Engineer: The binder covers a surface of helices, loops and short strands on a bacterial restriction system protein's Mrr-like N-terminal domain. The binder is an antibody Fv, with heavy chain HC and light chain LC, each numbered sequentially.

Target: MNVWETAILKSINSLGGEAGLQQIYERLAAYIQLTEEDLTETKWGGRPAYQHQVRSHVTNLRQAGALIRISRGRYSLTEKGLRRIAA

Starting design: VH: QVQLQQSGPGLVKPSQTLSLTCGISGDSVNNEGPIWNWLRQSPSRGLEWLGRTYFGIKWYNDYAVSMKSRITINPDTSRNQFSLQLNSVTPEDTAVYYCARGTFIYIGGKVSYDIVWGRGTLVTVSS VL: QSVLTQPPSASGTPGQRVTISCSGSSSSSSFGRVNWYQQVPGKPPKLLIYYNSLRASGVSDRFSGSKSGTSASLAISGLQSEDEADYYCEAIDRSTAELVFGGGTKLTVL

Computed backbone of the complex, before any changes:
Amino acid sequence: MNVWETAILKSINSLGGEAGLQQIYERLAAYIQLTEEDLTETKWGGRPAYQHQVRSHVTNLRQAGALIRISRGRYSLTEKGLRRIAA
Amino acid sequence: QVQLQQSGPGLVKPSQTLSLTCGISGDSVNNEGPIWNWLRQSPSRGLEWLGRTYFGIKWYNDYAVSMKSRITINPDTSRNQFSLQLNSVTPEDTAVYYCARGTFIYIGGKVSYDIVWGRGTLVTVSS
Amino acid sequence: QSVLTQPPSASGTPGQRVTISCSGSSSSSSFGRVNWYQQVPGKPPKLLIYYNSLRASGVSDRFSGSKSGTSASLAISGLQSEDEADYYCEAIDRSTAELVFGGGTKLTVL
Repeated sequence: MNVWETAILKSINSLGGEAGLQQIYERLAAYIQLTEEDLTETKWGGRPAYQHQVRSHVTNLRQAGALIRISRGRYSLTEKGLRRIAA
Repeated sequence: QVQLQQSGPGLVKPSQTLSLTCGISGDSVNNEGPIWNWLRQSPSRGLEWLGRTYFGIKWYNDYAVSMKSRITINPDTSRNQFSLQLNSVTPEDTAVYYCARGTFIYIGGKVSYDIVWGRGTLVTVSS
Repeated sequence: QSVLTQPPSASGTPGQRVTISCSGSSSSSSFGRVNWYQQVPGKPPKLLIYYNSLRASGVSDRFSGSKSGTSASLAISGLQSEDEADYYCEAIDRSTAELVFGGGTKLTVL
């Protein structure tokens, strides 16, 4: 199981089951330990490196059917996504 | 089976601090997944969400914007409970207060949302 | 405080279908997923519908939910006397992730 994908799904769940990318970035630290490298800004965007990782994993989660895009930059858990984090 | 047991005084004087606790059986307050909520209900204001606490790799809280300046929600892992403190109460804080646990679970191979409520505690704010 | 708008009352006769509306702001961008609760006097609320349209475990298929734009709806088909209760919608405020409740609808079964 991918710890980034799990952390993203749990972050969205703690935000009520749907969330924007910025909300996910801010909540992610509750569910995964971010390293100093993850928090380092990239030269070209000025954004922490982990945010690129989050966007990549969100894309994979959409393709796997665990998330659905409900508007630009905003995602909702599906039943498949909920299954991955259900107790 | 998860059960929530509320306790705390039913009468609080204006300007004082309202304090309630919610004991948990059948689950652990520091499990990852469950969201531990406080809510209240009054005839004049209806149902209001006050805030939540939850455990990831550390503890987090979210509070309603209207309550942020007065509210604290604290988990207590040693007693397996979570508490509500509401400072500087007025008669408008008179309400039935509820704690509630929300989480997703498997039932019969299917995901379902499970929410368990405490019985409620009437708190009257009056001199 | 911002609240969701519900009619304060609704009524029907046994066997009829009744709908209860829930309106958010004029913008769908702030009106997130909706849950519905039933509350009988003296008891805490009971979850009926979560994520707009999914029924909670043990809830009769006579209850259904939907959401479109700035509005959501709870429908109760085959109305029964035990459906007489207060009904609340609850939505996520998308900007704050707060839970916001409607004012409630008292359903009377005539």

Analyst: All structures and outcomes here are computed, and none is measured. Residues labelled HC or LC are the binder's; the rest are the target's. Initially, HC covers Ser14, the Arg27 to Tyr31 stretch and the helix bearing Leu82, while LC sits around Gly16 and Glu18.

Engineer: Call the best design so far the parent. Tell me whether LC p.Gly32Tyr binds better or worse than the starting one.

Analyst: Far worse, by prediction. The CDR-L1 glycine only grazes the target's Glu18, and with tyrosine no reliable pose emerges. The loop may need glycine's flexibility or lack room for a side chain.

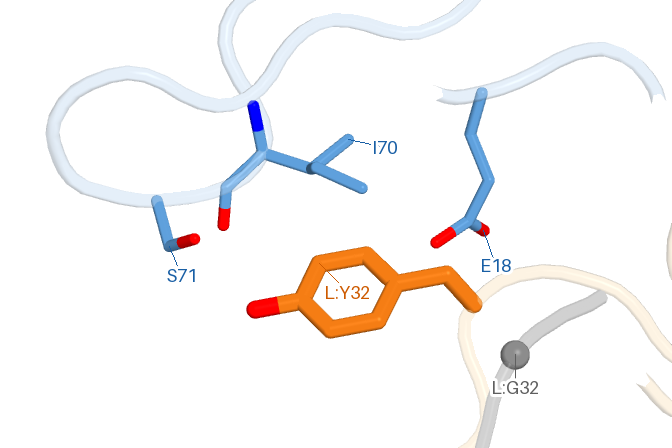
LC p.Gly32Tyr laid onto the parent's pose near Glu18, Ile70 and Ser71, with the old side chain gray, the new orange and target residues blue. In every panel, a dashed line is a polar contact in that particular model; only those that persist from model to model count as bonds in the text.

Engineer: Rank HC p.Lys110Ser + LC p.Ser95Lys against the parent.

Analyst: The variant is predicted to bind far more strongly and becomes the parent. HC position 110, in CDR-H3, has no lasting target contact either way, and LC position 95, in CDR-L3, brushes Gln23 before and after. The contacts don't explain the gain, and neither replacement can be credited alone.

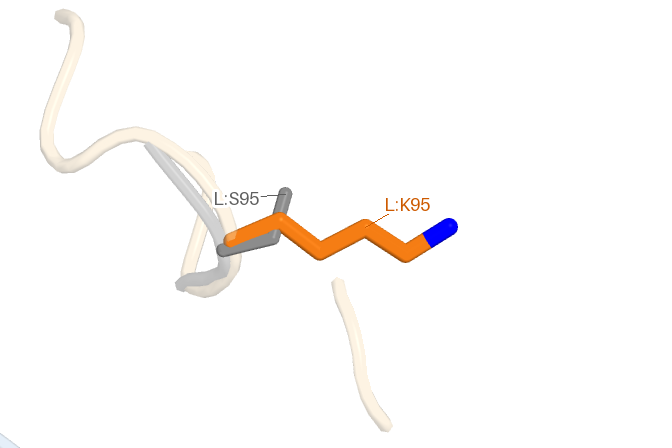
LC p.Ser95Lys, with no target residue close enough to draw.

Engineer: Is HC p.Tyr106Thr + LC p.Gly32Leu worth pursuing?

Analyst: No, predicted binding is much worse. HC Tyr106 in CDR-H3 rests on Arg83 in the parent, while the variant has no dependable pose. Threonine offers less packing surface, but LC Gly32 also gains a bulky side chain again, so either could be responsible.

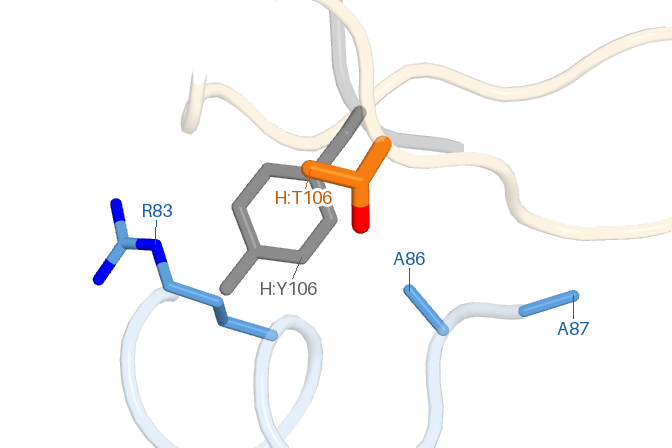
HC p.Tyr106Thr beside the target's Arg83, Ala86 and Ala87.

Engineer: Does HC p.Gly56Asn leave binding better or worse?

Analyst: Much worse in the model. This CDR-H2 glycine skims Ala30 and Tyr31, and asparagine leaves the binder's placement uncertain. Such a close approach may leave no space for a side chain.

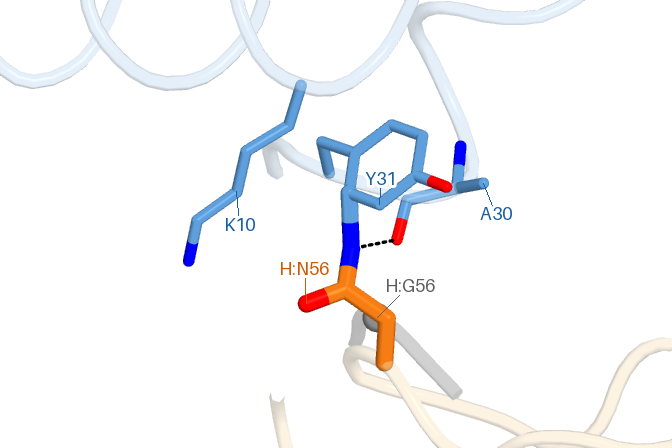
HC p.Gly56Asn near the target's Lys10, Ala30 and Tyr31.

Engineer: Which binds more strongly, HC p.Phe104Met or the parent?

Analyst: The parent, by prediction. HC Phe104 in CDR-H3 lies against Asn13, Leu82 and Ala86, with a backbone-to-backbone hydrogen bond to Ala87. Methionine keeps Leu82 and Ala86 but loses the rest, although HC Tyr106 gains a hydrogen bond to Arg83's backbone. A flexible chain probably fills this largely nonpolar patch less well than the flat phenyl ring.

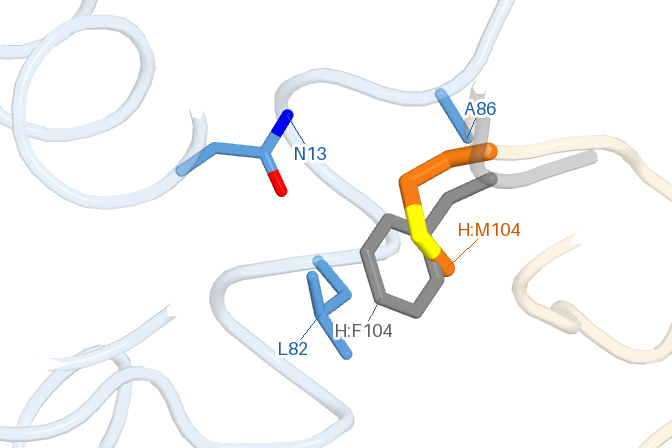
HC p.Phe104Met among the target's Asn13, Leu82 and Ala86.

Engineer: Is HC p.Arg52His + HC p.Phe104Val worth taking further?

Analyst: No, it is expected to bind far worse. The pose changes, and neither new residue holds a target contact. Removing HC Arg52 from CDR-H2 relieves a like-charge approach to Arg27, but the phenylalanine's packing and backbone bond also vanish. Their effects can't be separated here.

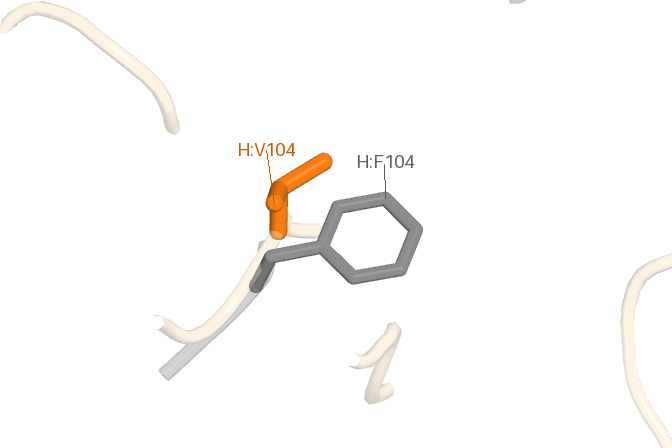
HC p.Phe104Val, with the old binder laid onto the new pose and no target residue close enough to draw.

Engineer: Tell me how HC p.Ile57Val + LC p.Arg33Asp fares.

Analyst: Predicted binding is far worse. In the parent, HC Ile57 in CDR-H2 bonds backbone to backbone with Ala30 and lies along Tyr31, Ile32 and Gln33. LC Arg33 in CDR-L1 hydrogen-bonds to Gly16's backbone and has a backbone bond with Glu18. The variant yields no trustworthy pose. Valine may shrink the packing, and aspartate may be repelled by Glu18.

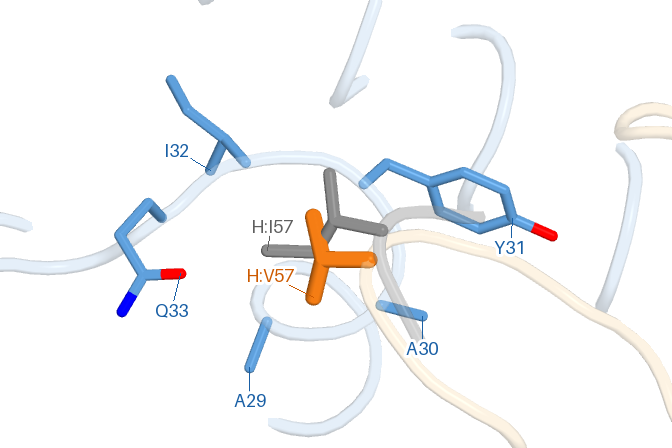
HC p.Ile57Val beside the target's Ala29, Ala30, Tyr31, Ile32 and Gln33.

Engineer: Rank HC p.Ile35Thr against the parent.

Analyst: The parent is predicted to be much stronger. The CDR-H1 isoleucine just reaches Ser14, and threonine makes no consistent contact. HC Arg52 and HC Tyr106 gain hydrogen bonds to the backbones of Ser14 and Arg83, yet these don't compensate. So faint a contact hardly explains the drop; perhaps a small polar residue supports the neighbouring loops poorly.

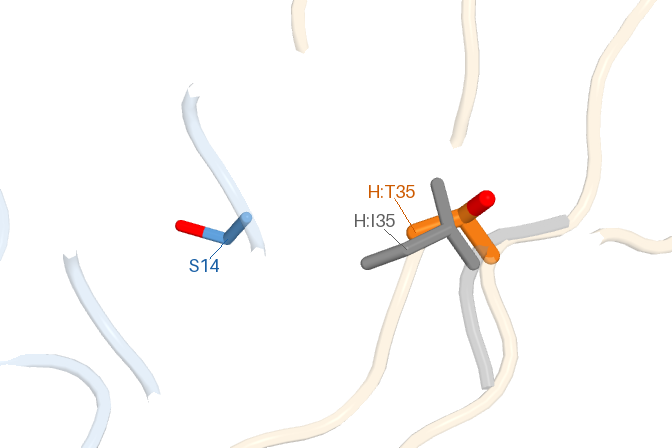
HC p.Ile35Thr near the target's Ser14.

Engineer: Is HC p.Ile35Asn + HC p.Phe104His worth pursuing?

Analyst: No, modelled binding falls sharply, and no convincing pose remains. Both replacements put polar groups where nonpolar ones sat, beside Ser14 and against Leu82 and Ala86. Burying them could be costly, though each one's share is unknown.

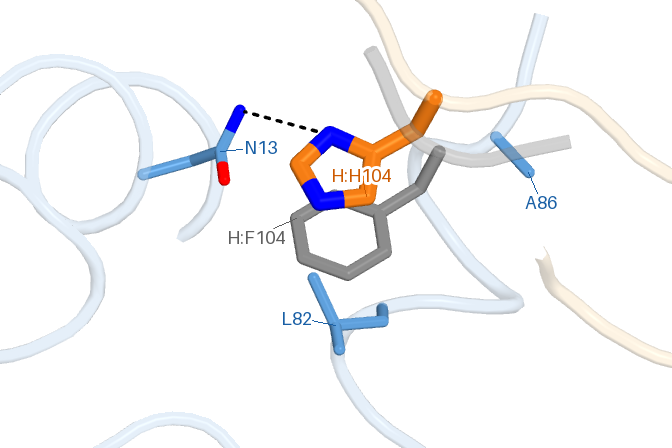
HC p.Phe104His with the target's Asn13, Leu82 and Ala86.

Engineer: Does HC p.Tyr54His + HC p.Tyr60Val bind better or worse?

Analyst: Better, the model says, so it becomes the parent. Both sit in CDR-H2. Histidine gives up tyrosine's packing on Ser14, keeps the packing on Arg27 and Tyr31 and the hydrogen bond to Arg27, and adds one to Tyr31. Valine covers Arg27 and Ala30 as tyrosine did. LC Arg33 also trades its Gly16 bond for bonds to Ser76 and Leu77's backbone. A compact ring that both donates and accepts hydrogen bonds may suit this polar spot, but neither replacement appears alone.

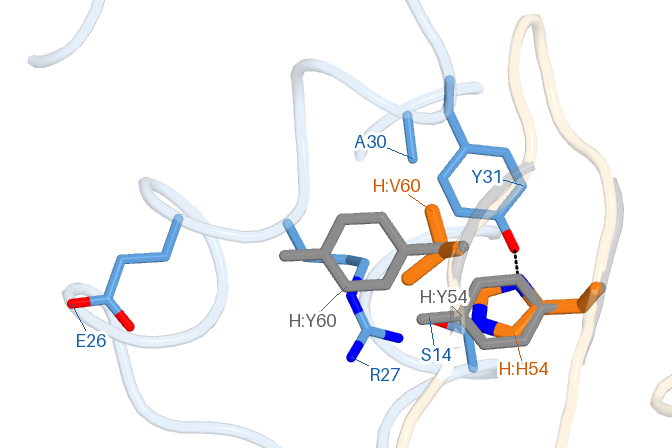
HC p.Tyr54His + HC p.Tyr60Val with the target's Ser14, Glu26, Arg27, Ala30 and Tyr31.

Engineer: How does HC p.Phe104Trp + LC p.Arg94Asp rank against that parent?

Analyst: Far below it in predicted binding. Tryptophan retains Leu82 and Ala86 and hydrogen-bonds to Asn13, but both it and HC Tyr106 lack the parent's backbone bonds to Ala87. In CDR-L3, aspartate removes the like-charge approach to Arg74 but forfeits the salt bridge with Glu18. An oversized ring or the reversed charge could each account for the loss.

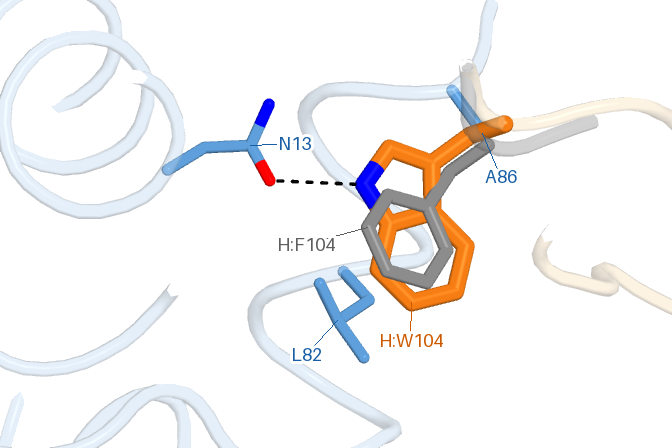
HC p.Phe104Trp against the target's Asn13, Leu82 and Ala86.

Engineer: Is HC p.Phe104Val + LC p.Arg33Tyr worth keeping?

Analyst: No, it is predicted to bind worse. Valine here keeps Leu82, Ala86 and the Ala87 backbone bond but misses Asn13. Tyrosine preserves the bond to Ser76 while losing that to Leu77's backbone. HC Tyr106 also loses its Ala87 bond, and LC Ala97 leaves Leu15. Together these suggest a looser fit.

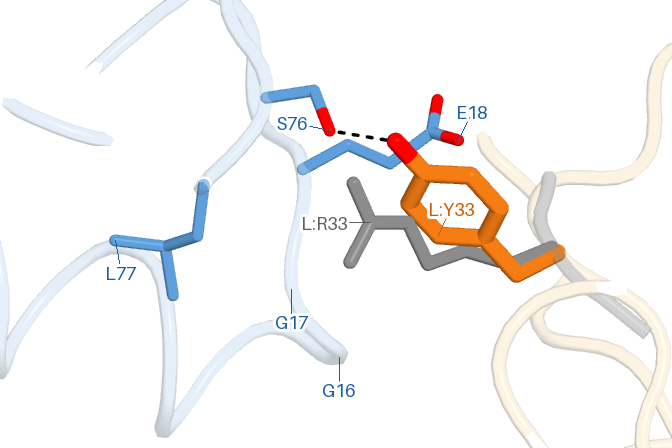
LC p.Arg33Tyr near the target's Gly16, Gly17, Glu18, Ser76 and Leu77.

Engineer: Tell me whether HC p.Arg52Gly is better or worse.

Analyst: Far worse, as computed. The arginine sits near the like charge of Arg27, but in this parent it also hydrogen-bonds to Ser14's backbone. Glycine contacts nothing steadily, HC His54 loses its Arg27 bond and Tyr31 packing, and HC Phe104 loses its Ala87 bond. The long side chain seems to brace the interface, outweighing any repulsion.

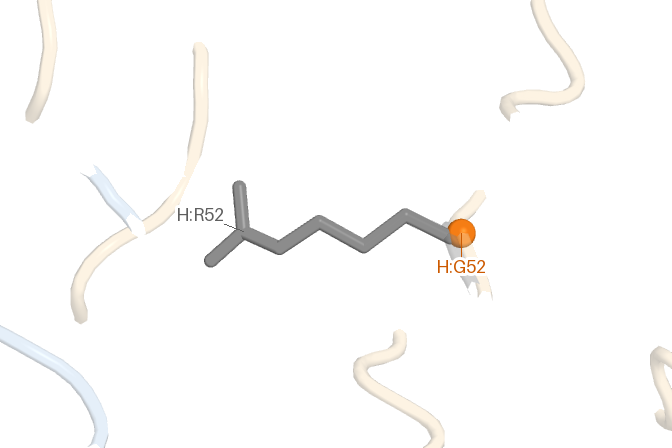
HC p.Arg52Gly, with the old binder laid onto the new pose and no target residue close enough to draw.

Engineer: Rank HC p.Ile35Trp + HC p.His54Arg against the parent.

Analyst: The parent is expected to bind far more strongly. Histidine's bonds to Arg27 and Tyr31 are given up, and the variant has no credible pose. Arginine would bring positive charge beside Arg27, and tryptophan might crowd Ser14; either is plausible.

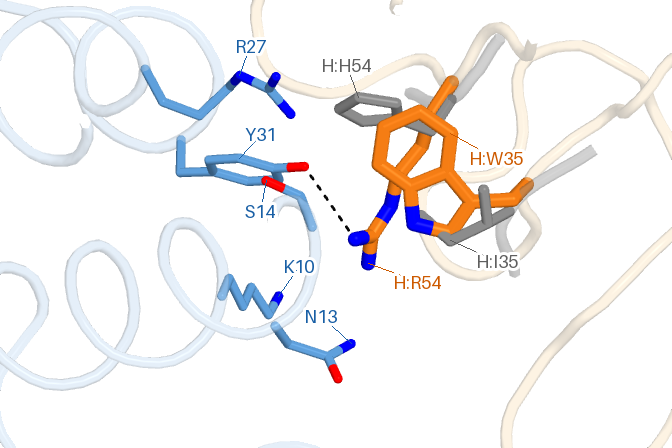
HC p.His54Arg + HC p.Ile35Trp with the target's Lys10, Asn13, Ser14, Arg27 and Tyr31.

Engineer: Is LC p.Ile92Leu worth pursuing?

Analyst: Yes, it is predicted to bind better and becomes the parent. This CDR-L3 residue keeps its packing on Gly16 and now reaches Glu18. LC Arg33 returns from Ser76 and Leu77 to Gly16's backbone, while LC Ala97 loses Leu15. Leucine branches farther from the backbone, which may fit this surface more closely.

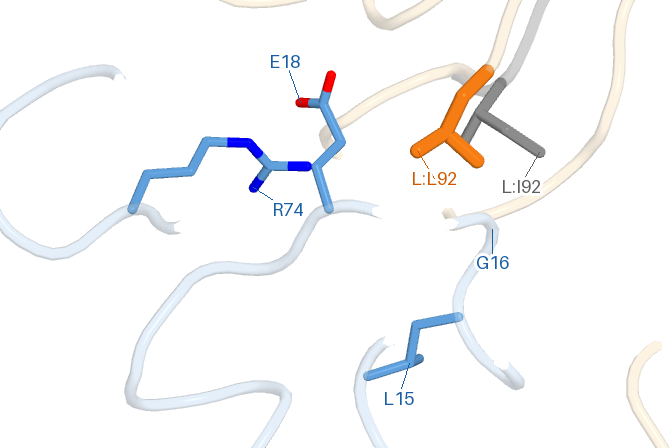
LC p.Ile92Leu beside the target's Leu15, Gly16, Glu18 and Arg74.

Engineer: Does HC p.Ile35Tyr + HC p.Gly109Ala bind better or worse?

Analyst: Neither; predicted binding is about equal, so the parent stays. Tyrosine keeps the Ser14 packing and adds a bond to its backbone. The CDR-H3 alanine makes a backbone bond with Arg83 where glycine had no stable contact, and HC Tyr106 gains contacts from Arg83 to Ala87. However, HC His54 loses its hold on Arg27, so gains and losses may cancel.

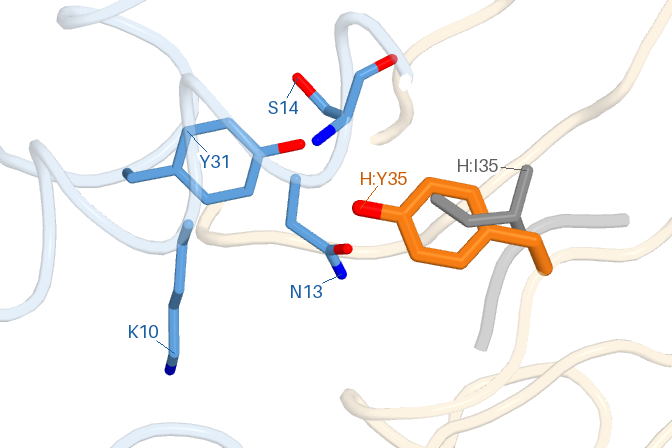
HC p.Ile35Tyr near the target's Lys10, Asn13, Ser14 and Tyr31.

Engineer: Which design is best overall?

Analyst: The one carrying HC p.Tyr54His + HC p.Tyr60Val + HC p.Lys110Ser + LC p.Ile92Leu + LC p.Ser95Lys. It has a confidently modelled interface and is predicted to bind far better than the start.

Its sequence: VH: QVQLQQSGPGLVKPSQTLSLTCGISGDSVNNEGPIWNWLRQSPSRGLEWLGRTHFGIKWVNDYAVSMKSRITINPDTSRNQFSLQLNSVTPEDTAVYYCARGTFIYIGGSVSYDIVWGRGTLVTVSS VL: QSVLTQPPSASGTPGQRVTISCSGSSSSSSFGRVNWYQQVPGKPPKLLIYYNSLRASGVSDRFSGSKSGTSASLAISGLQSEDEADYYCEALDRKTAELVFGGGTKLTVL

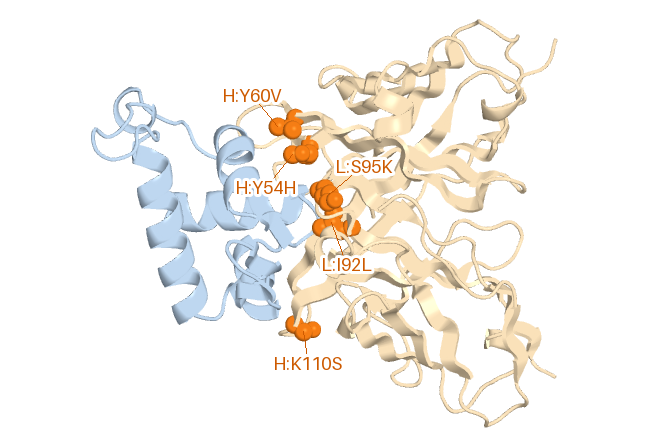
The whole final complex, with the target pale blue, the binder pale orange and side chains that differ from the start as orange spheres.

Engineer: What does this target want from a binder?

Analyst: The predictions favor phenylalanine at HC 104 against Asn13, Leu82 and Ala86, with HC Tyr106 on Arg83. They favor HC Arg52 reaching Ser14's backbone, a compact hydrogen-bonding ring at HC 54 by Arg27 and Tyr31, and nonpolar HC Ile57 and HC Val60 along that stretch. Around Gly16 and Glu18, they favor LC Leu92 with arginines at LC 33 and LC 94. HC Ser110 and LC Lys95 are favored together, for unexplained reasons. The salt bridges from HC Glu32 to Lys10 and HC Asp62 to Arg27 persist, though no replacement probes them.

The predictions argue against replacing LC Gly32 or HC Gly56, putting small polar residues at HC 35, or removing HC Arg52 merely because a like charge is near. Acids near Glu18 and arginine at HC 54 also look unfavorable, though that evidence comes only from paired replacements.